Substitutions in a minibinder against a JAB domain-containing protein

The target is a JAB domain-containing protein: MIVLPAGLRGMMSAVWIQNNRHWDELAGQNTLTQLLGTGKPTQREYLGCLAGEVTNDTLWVRELLAAADLKQLQFAVAGNCDQVDHFVGTWHTHPYRAGPDGRALKEPGLSALDLETFASARDLVTLVMWDMDSIDVAAKAPDGSVRHPVPLSPR

The starting minibinder is: MILKLILILEEMRDDPELYKEVQKELEKVLEKFFRKEFKKGHEGDPGFKVFMGEGSAKNMIKELEEFPEEDKKDVLKDLKKILEKYKKKYKKRR

This is the structural model for those sequences.
Amino acid sequence: MIVLPAGLRGMMSAVWIQNNRHWDELAGQNTLTQLLGTGKPTQREYLGCLAGEVTNDTLWVRELLAAADLKQLQFAVAGNCDQVDHFVGTWHTHPYRAGPDGRALKEPGLSALDLETFASARDLVTLVMWDMDSIDVAAKAPDGSVRHPVPLSPR
Amino acid sequence: MILKLILILEEMRDDPELYKEVQKELEKVLEKFFRKEFKKGHEGDPGFKVFMGEGSAKNMIKELEEFPEEDKKDVLKDLKKILEKYKKKYKKRR
């Protein structure tokens, strides 16, 4: 009942990659890094807004838009989507975290805290991209109750 | 100071049940702090939302380095109190 087109999925993957850059990709970098003046590697959550429409029990995501007042940490993100016309929900990312032995740990899926925020928000849908190709979804039923997980359709 | 708190926490790692308990208490305090700090200046914005993952207490404590000392003074005091309480429990259980 939730449609997220492949093109928008690709844009989300690019944003996930940009916010999950590891230190070793940039440290000891060649001339290009110095020329562009790029900063330290960044592993942080990103939050964006979803615009779309609801037709005959199907929610169509049509556009990804920037959130206002974006604040990002490795484990949290905040922002505002009130400015978005045809608002249907939010999406955010989970970067990898450093494990106890230095290995990358994934943070799969929407957290209990994410679902609490979603439940009290006016969002109809919320998504998290927790790996380059992995999305978890929650949605509101017609009675306002939270359903999780919810499948996505690429069409 | 932040390093000192992390070292005290990691000292308890070999008692998994106690470690889990202290993590849970620390995470409650840290979650409250970060939600409050994110909402600063946005108290009148009902559409301002905070999404928060399942961070470990260690990683959440590390992120306190991003904040001015005056903003984190009280939360550091609360974290220290919790860690001292559980360090006493840890020593008794050995």

All structures and outcomes below are computed predictions rather than measurements, and real binding may differ.

The first mutant combines K49→G, M52→I and E63→Q. On the binder's strand, K49 pairs with target G79 and forms a salt bridge with D123, while M52 contacts target A76 and L113; E63, in helix 3, meets target F75. The mutant scores far below the starting design. It cannot be placed reliably on the target, so contacts offer no explanation.

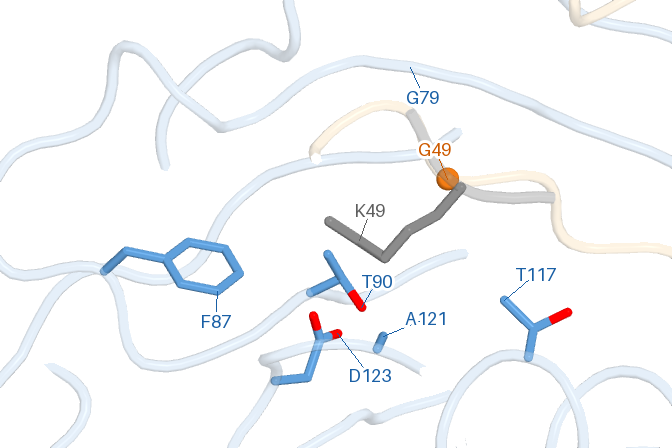
K49→G near target G79, T117 and D123, with the old side chain gray, the new orange and target residues blue. In every panel, a dashed line is a polar contact in that particular model; a bond that most other predictions lack is treated as absent in the text.

F51→H alters a strand residue nestled among target L47, T90, H92, D114 and T117. Predicted affinity decreases sharply. Again no dependable complex emerges, although histidine may fill this partly nonpolar pocket less well.

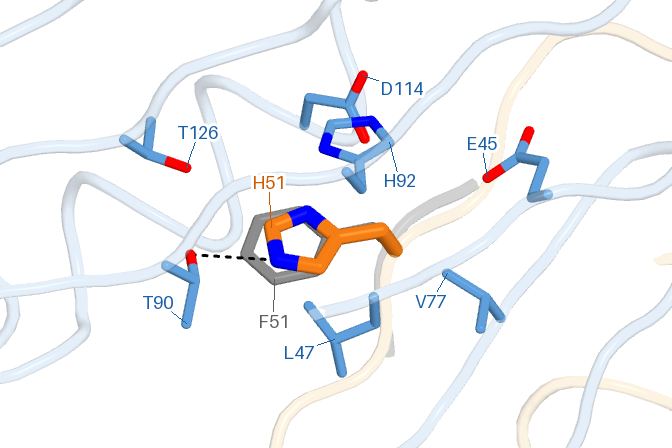
F51→H among target L47, T90, H92 and D114.

In helix 2, F34→Y adds a hydroxyl to a ring resting on target L73 and F75. The substitution is predicted to be neutral and is not kept. Tyrosine preserves both contacts, suggesting that the hydroxyl adds little.

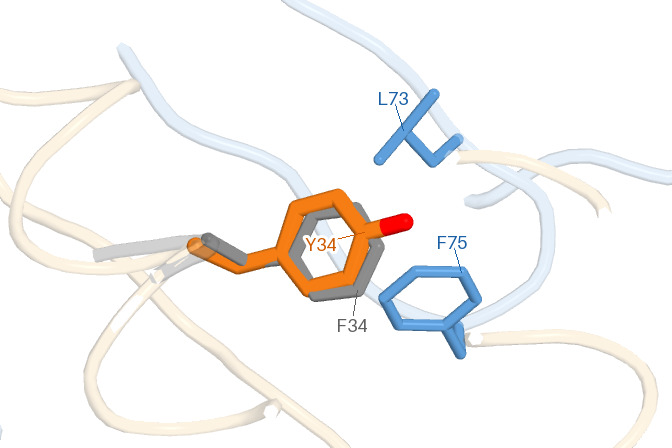
F34→Y beside target L73 and F75.

G53→S lies just beyond the strand, where glycine makes a backbone hydrogen bond with target F75. This mutant scores above the starting design and becomes the incumbent. Serine retains that bond and adds hydrogen bonds to target E45 and E107, so its small hydroxyl probably anchors the loop in an acidic site.

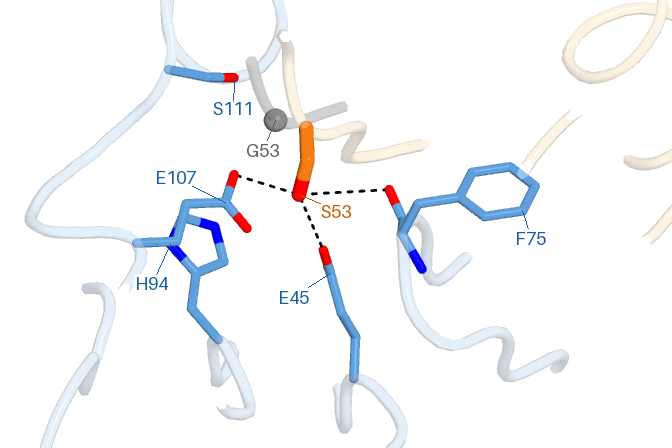
G53→S near target E45, F75 and E107.

M52→Q replaces the strand methionine lying against target A76 and L113. It is predicted to diminish binding greatly. Glutamine keeps these neighbours and the backbone bonds to target S111 and D114, but binder E54 loses its contacts with target R97, A112 and L113. A shift in the adjoining loop may be responsible.

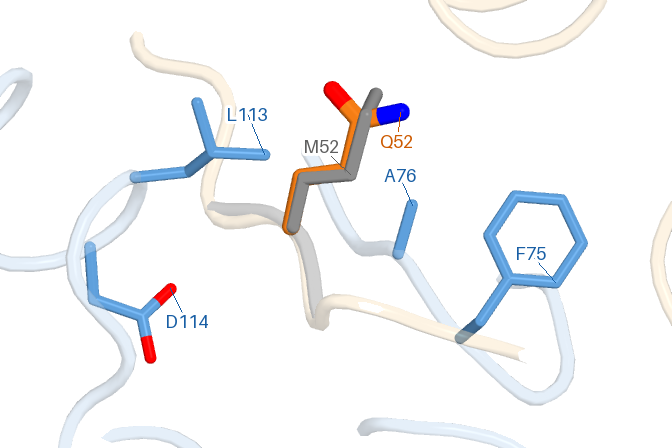
M52→Q beside target A76, L113 and D114.

In helix 3, N59→L replaces an amide that hydrogen-bonds to target Q74. Predicted affinity increases, and the substitution is carried forward. Leucine lies against target Q74 and R97, plausibly using the nonpolar stems of these polar side chains.

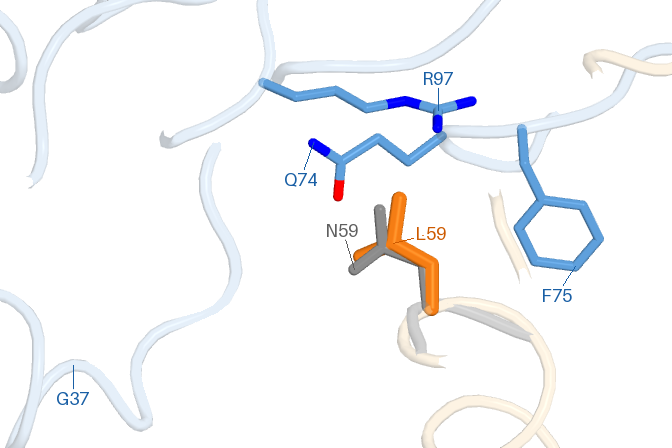
N59→L near target Q74 and R97.

F34→Q exchanges the helix 2 ring on target L73 and F75 for an amide. The result scores far below the incumbent. Glutamine only grazes target L73 and A76, and binder S56 and M60 also lose target F75. Since tyrosine is tolerated, this patch seems to favor a broad aromatic surface.

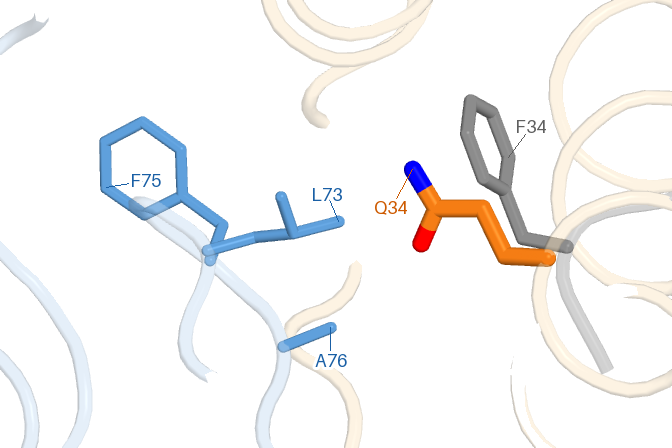
F34→Q near target L73, F75 and A76.

The next mutant joins R13→K, F48→Y and F51→H. R13, in helix 1, has no stable target contact, loop residue F48 touches target K71, A78 and G79, and F51 occupies its pocket. The combination is predicted to be deleterious. Y48 gains a hydrogen bond to the target's D69 backbone, while H51 bonds to target D114 but gives up L47 and T90. That lost packing may outweigh the new bonds.

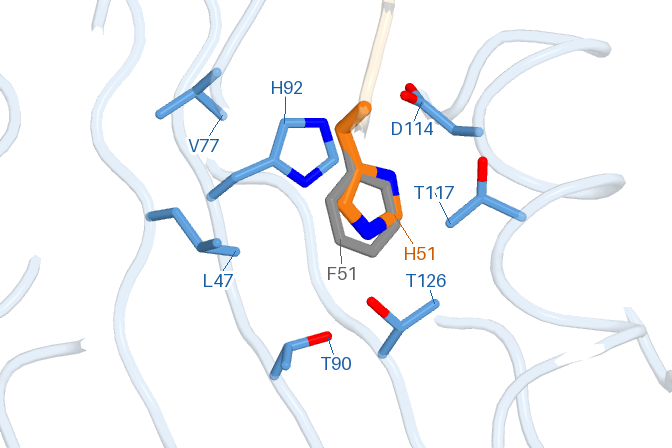
F51→H among target L47, T90 and D114.

E31→M, K40→R, F48→L and L59→Y come together. In helix 2, E31 touches target L113 near the like-charged E116; loop residue K40 brushes target K71, F48 covers K71, A78 and G79, and L59 meets Q74 and R97. Predicted affinity decreases steeply. L48 reaches only target G79, and Y59 trades target Q74 for a bond to the A98 backbone. Reduced coverage at position 48 may contribute, but no substitution is isolated.

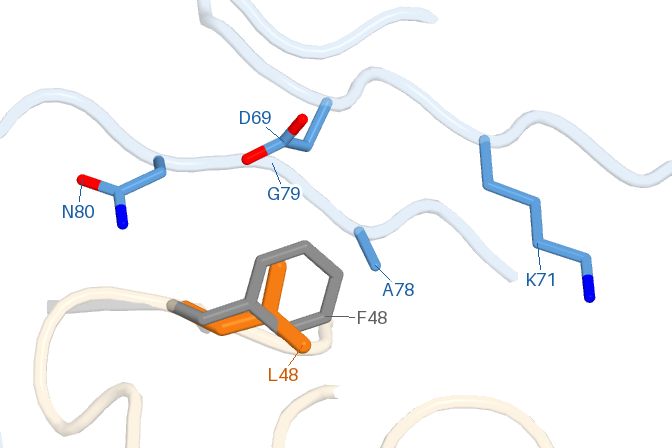
F48→L near target K71, A78 and G79.

F48→Y alone modifies the loop ring over target K71, A78 and G79. It scores level with the incumbent and is set aside. Tyrosine bonds to the target's D69 backbone and reaches N80 but leaves K71, an apparently even exchange.

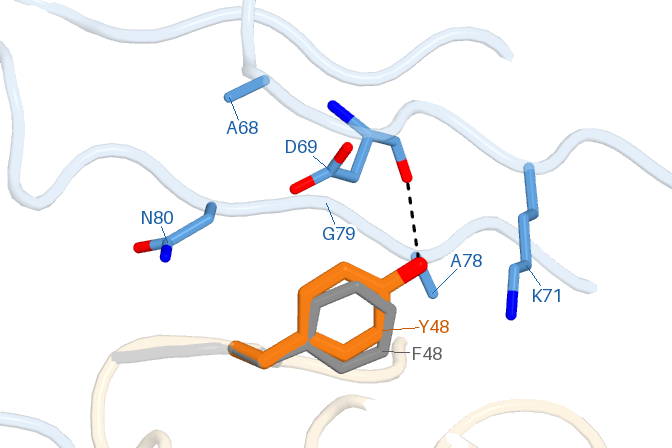
F48→Y near target D69, K71 and N80.

F51→H is next made singly in the incumbent, whose phenylalanine still reaches target L47 and T90. It is predicted to be strongly deleterious. Histidine loses both contacts, and in this setting its hydrogen bond to target D114 seems insufficient compensation.

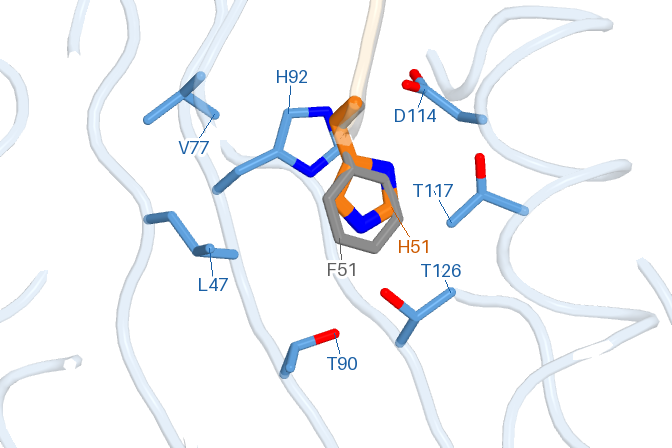
F51→H among target L47, T90, D114 and T117.

Another mutant carries E31→Q, F38→L and F48→Y. E31 sits by target L113 and E116, F38 in helix 2 spans target K71, L73, A76 and A78, and F48 shares K71 and A78. The set is predicted to boost binding, and all three are kept. Q31 retains L113 without the charge repulsion, L38 holds K71 and L73, and Y48 bonds to target D69. Because Y48 alone is neutral, the gain probably involves charge relief or the smaller leucine.

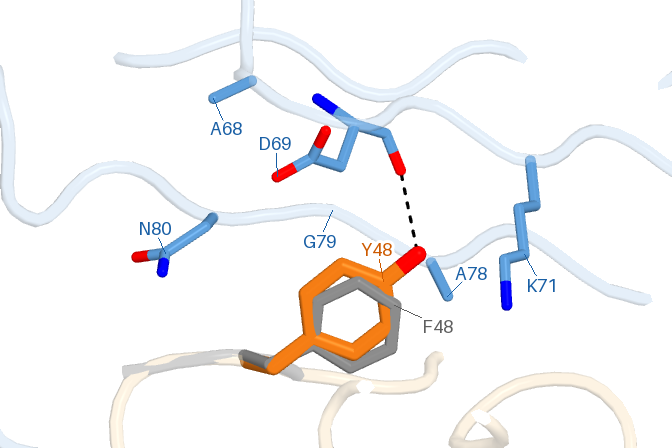
F48→Y beside target D69, A78, G79 and N80.

H42→K, F51→H and E54→R alter the pocket residue and two loop positions. H42 touches target D69, while E54 contacts target S111 and A112 and bonds through its backbone to R97. The mutant scores below the incumbent. K42 forms a salt bridge with D69, but R54 makes only glancing contacts and H51 again loses target L47 and T90, which may offset that gain.

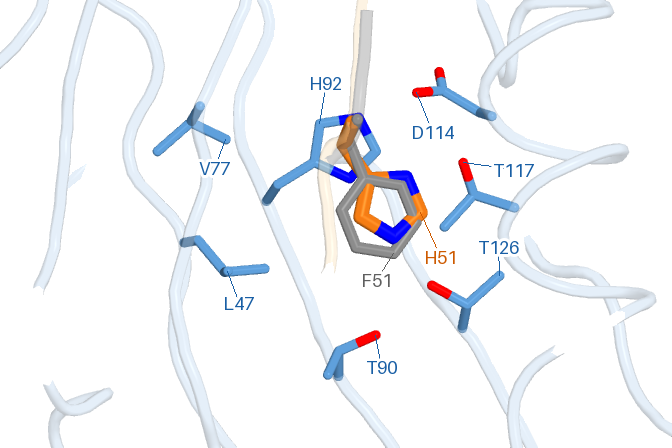
F51→H near target L47, H92 and D114.

K40→E, D45→S, F51→G and S56→F change the pocket residue and three loop positions, where K40, D45 and S56 hydrogen-bond to target K71, N80 and R97, respectively. A large decrease in predicted affinity follows. S45 bonds to target N80 and D82 and F56 lies on F75 and R97, but E40 loses its bond and G51 keeps only backbone pairing with target V77. The emptied pocket is a likely contributor.

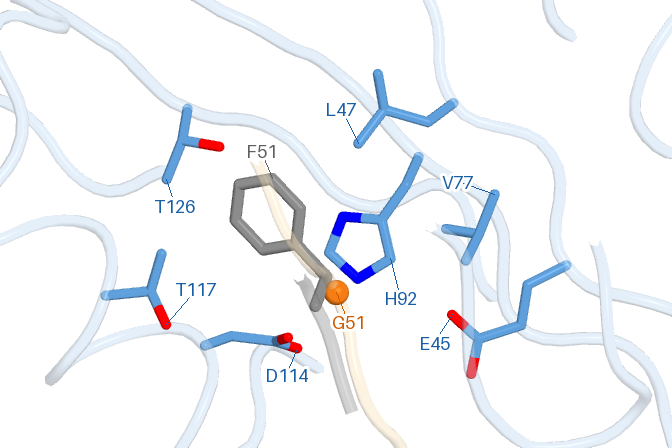
F51→G among target L47, V77, H92 and D114.

G47→Y, K49→F and M52→Y place rings in and beside the strand. G47 skims target residues 79 to 82, K49 forms its salt bridge with target D123, and M52 touches target A76 and L113. Together they are predicted to diminish binding severely. Y47 and F49 reach target F87, yet the salt bridge disappears, as do the bonds from binder L38 and K40 to target K71. The added bulk may displace helix 2.

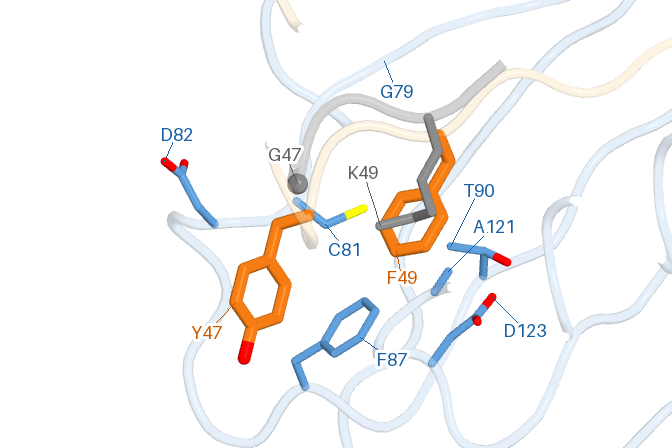
K49→F and G47→Y near target C81, D82, F87 and D123.

K20→E, F51→H, M52→Q and E54→R are then combined. K20, in helix 2, has no lasting target contact; F51 fills the pocket, M52 meets target A76 and L113, and E54 adjoins target R97, S111 and A112. The mutant is predicted to be beneficial and becomes the incumbent. H51 bonds to target D114, Q52 keeps methionine's contacts, and R54 lies against target R97 despite their like charges, bonding through its backbone to E107. Helix 1 also engages, with binder I6 on target L35 and binder E10 bonded to target T31. Three of these substitutions appear in lower-scoring mutants, so the gain may reflect a joint adjustment of the binding pose that local contacts do not explain.

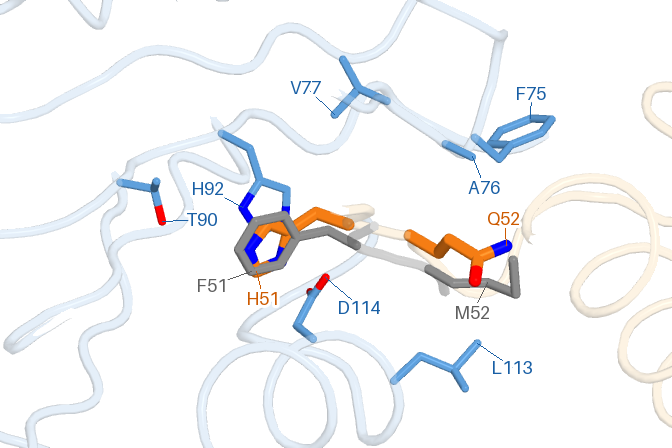
F51→H and M52→Q near target A76, H92, L113 and D114.

K49→G, V50→I and E63→R affect the strand and helix 3. Here K49 touches target T117, V50 meets target A78, and E63 contacts target L73 and Q74. The mutant scores far below the incumbent. G49 keeps only its backbone pairing, I50 matches valine's contacts, R63 moves to target F75, and binder I6 and E10 disengage. Glycine may loosen the strand, though its effect is not isolated.

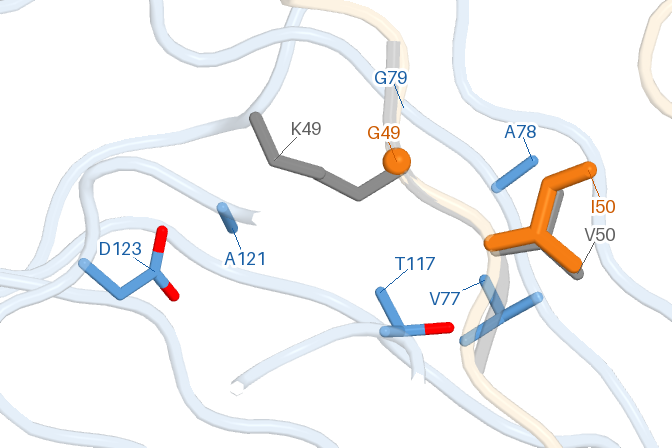
K49→G and V50→I near target A78, G79 and T117.

The best design carries K20→E, E31→Q, F38→L, F48→Y, F51→H, M52→Q, G53→S, E54→R and N59→L, and scores far above the start, with a confidently predicted interface. Its sequence is: MILKLILILEEMRDDPELYEEVQKELEKVLQKFFRKELKKGHEGDPGYKVHQSRGSAKLMIKELEEFPEEDKKDVLKDLKKILEKYKKKYKKRR

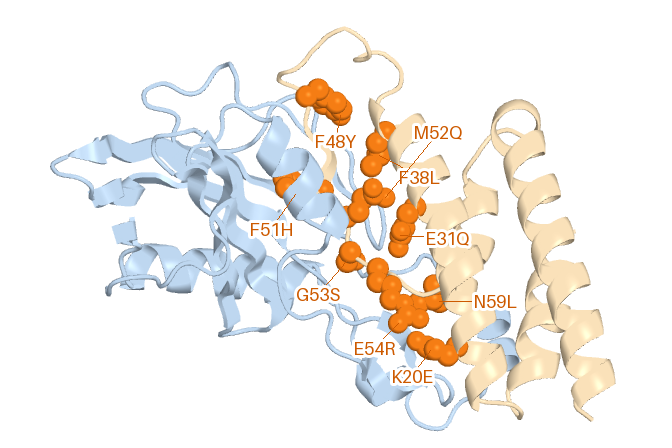
The final complex, with the target pale blue, the binder pale orange and side chains that differ from the start as orange spheres.

The predictions favor a binder whose residues 49 to 53 pair by backbone hydrogen bonds with target G79, V77 and F75, while its helices cover target L73 and F75. They favor serine at 53 facing target E45 and E107, leucine at 59, and an aromatic ring at 34. Either phenylalanine or tyrosine serves at 48, and uncharged Q31 and L38 are supported as part of a set.

Positions 51 and 52 depend on context: phenylalanine and methionine are preferred when changed singly, and histidine and glutamine are favored only together, alongside E20 and R54. Lysine is best retained at 49, since every mutant replacing it scores far lower, although each carries other changes. The predictions likewise argue against glycine in the strand, several added rings around it, and glutamine at 34.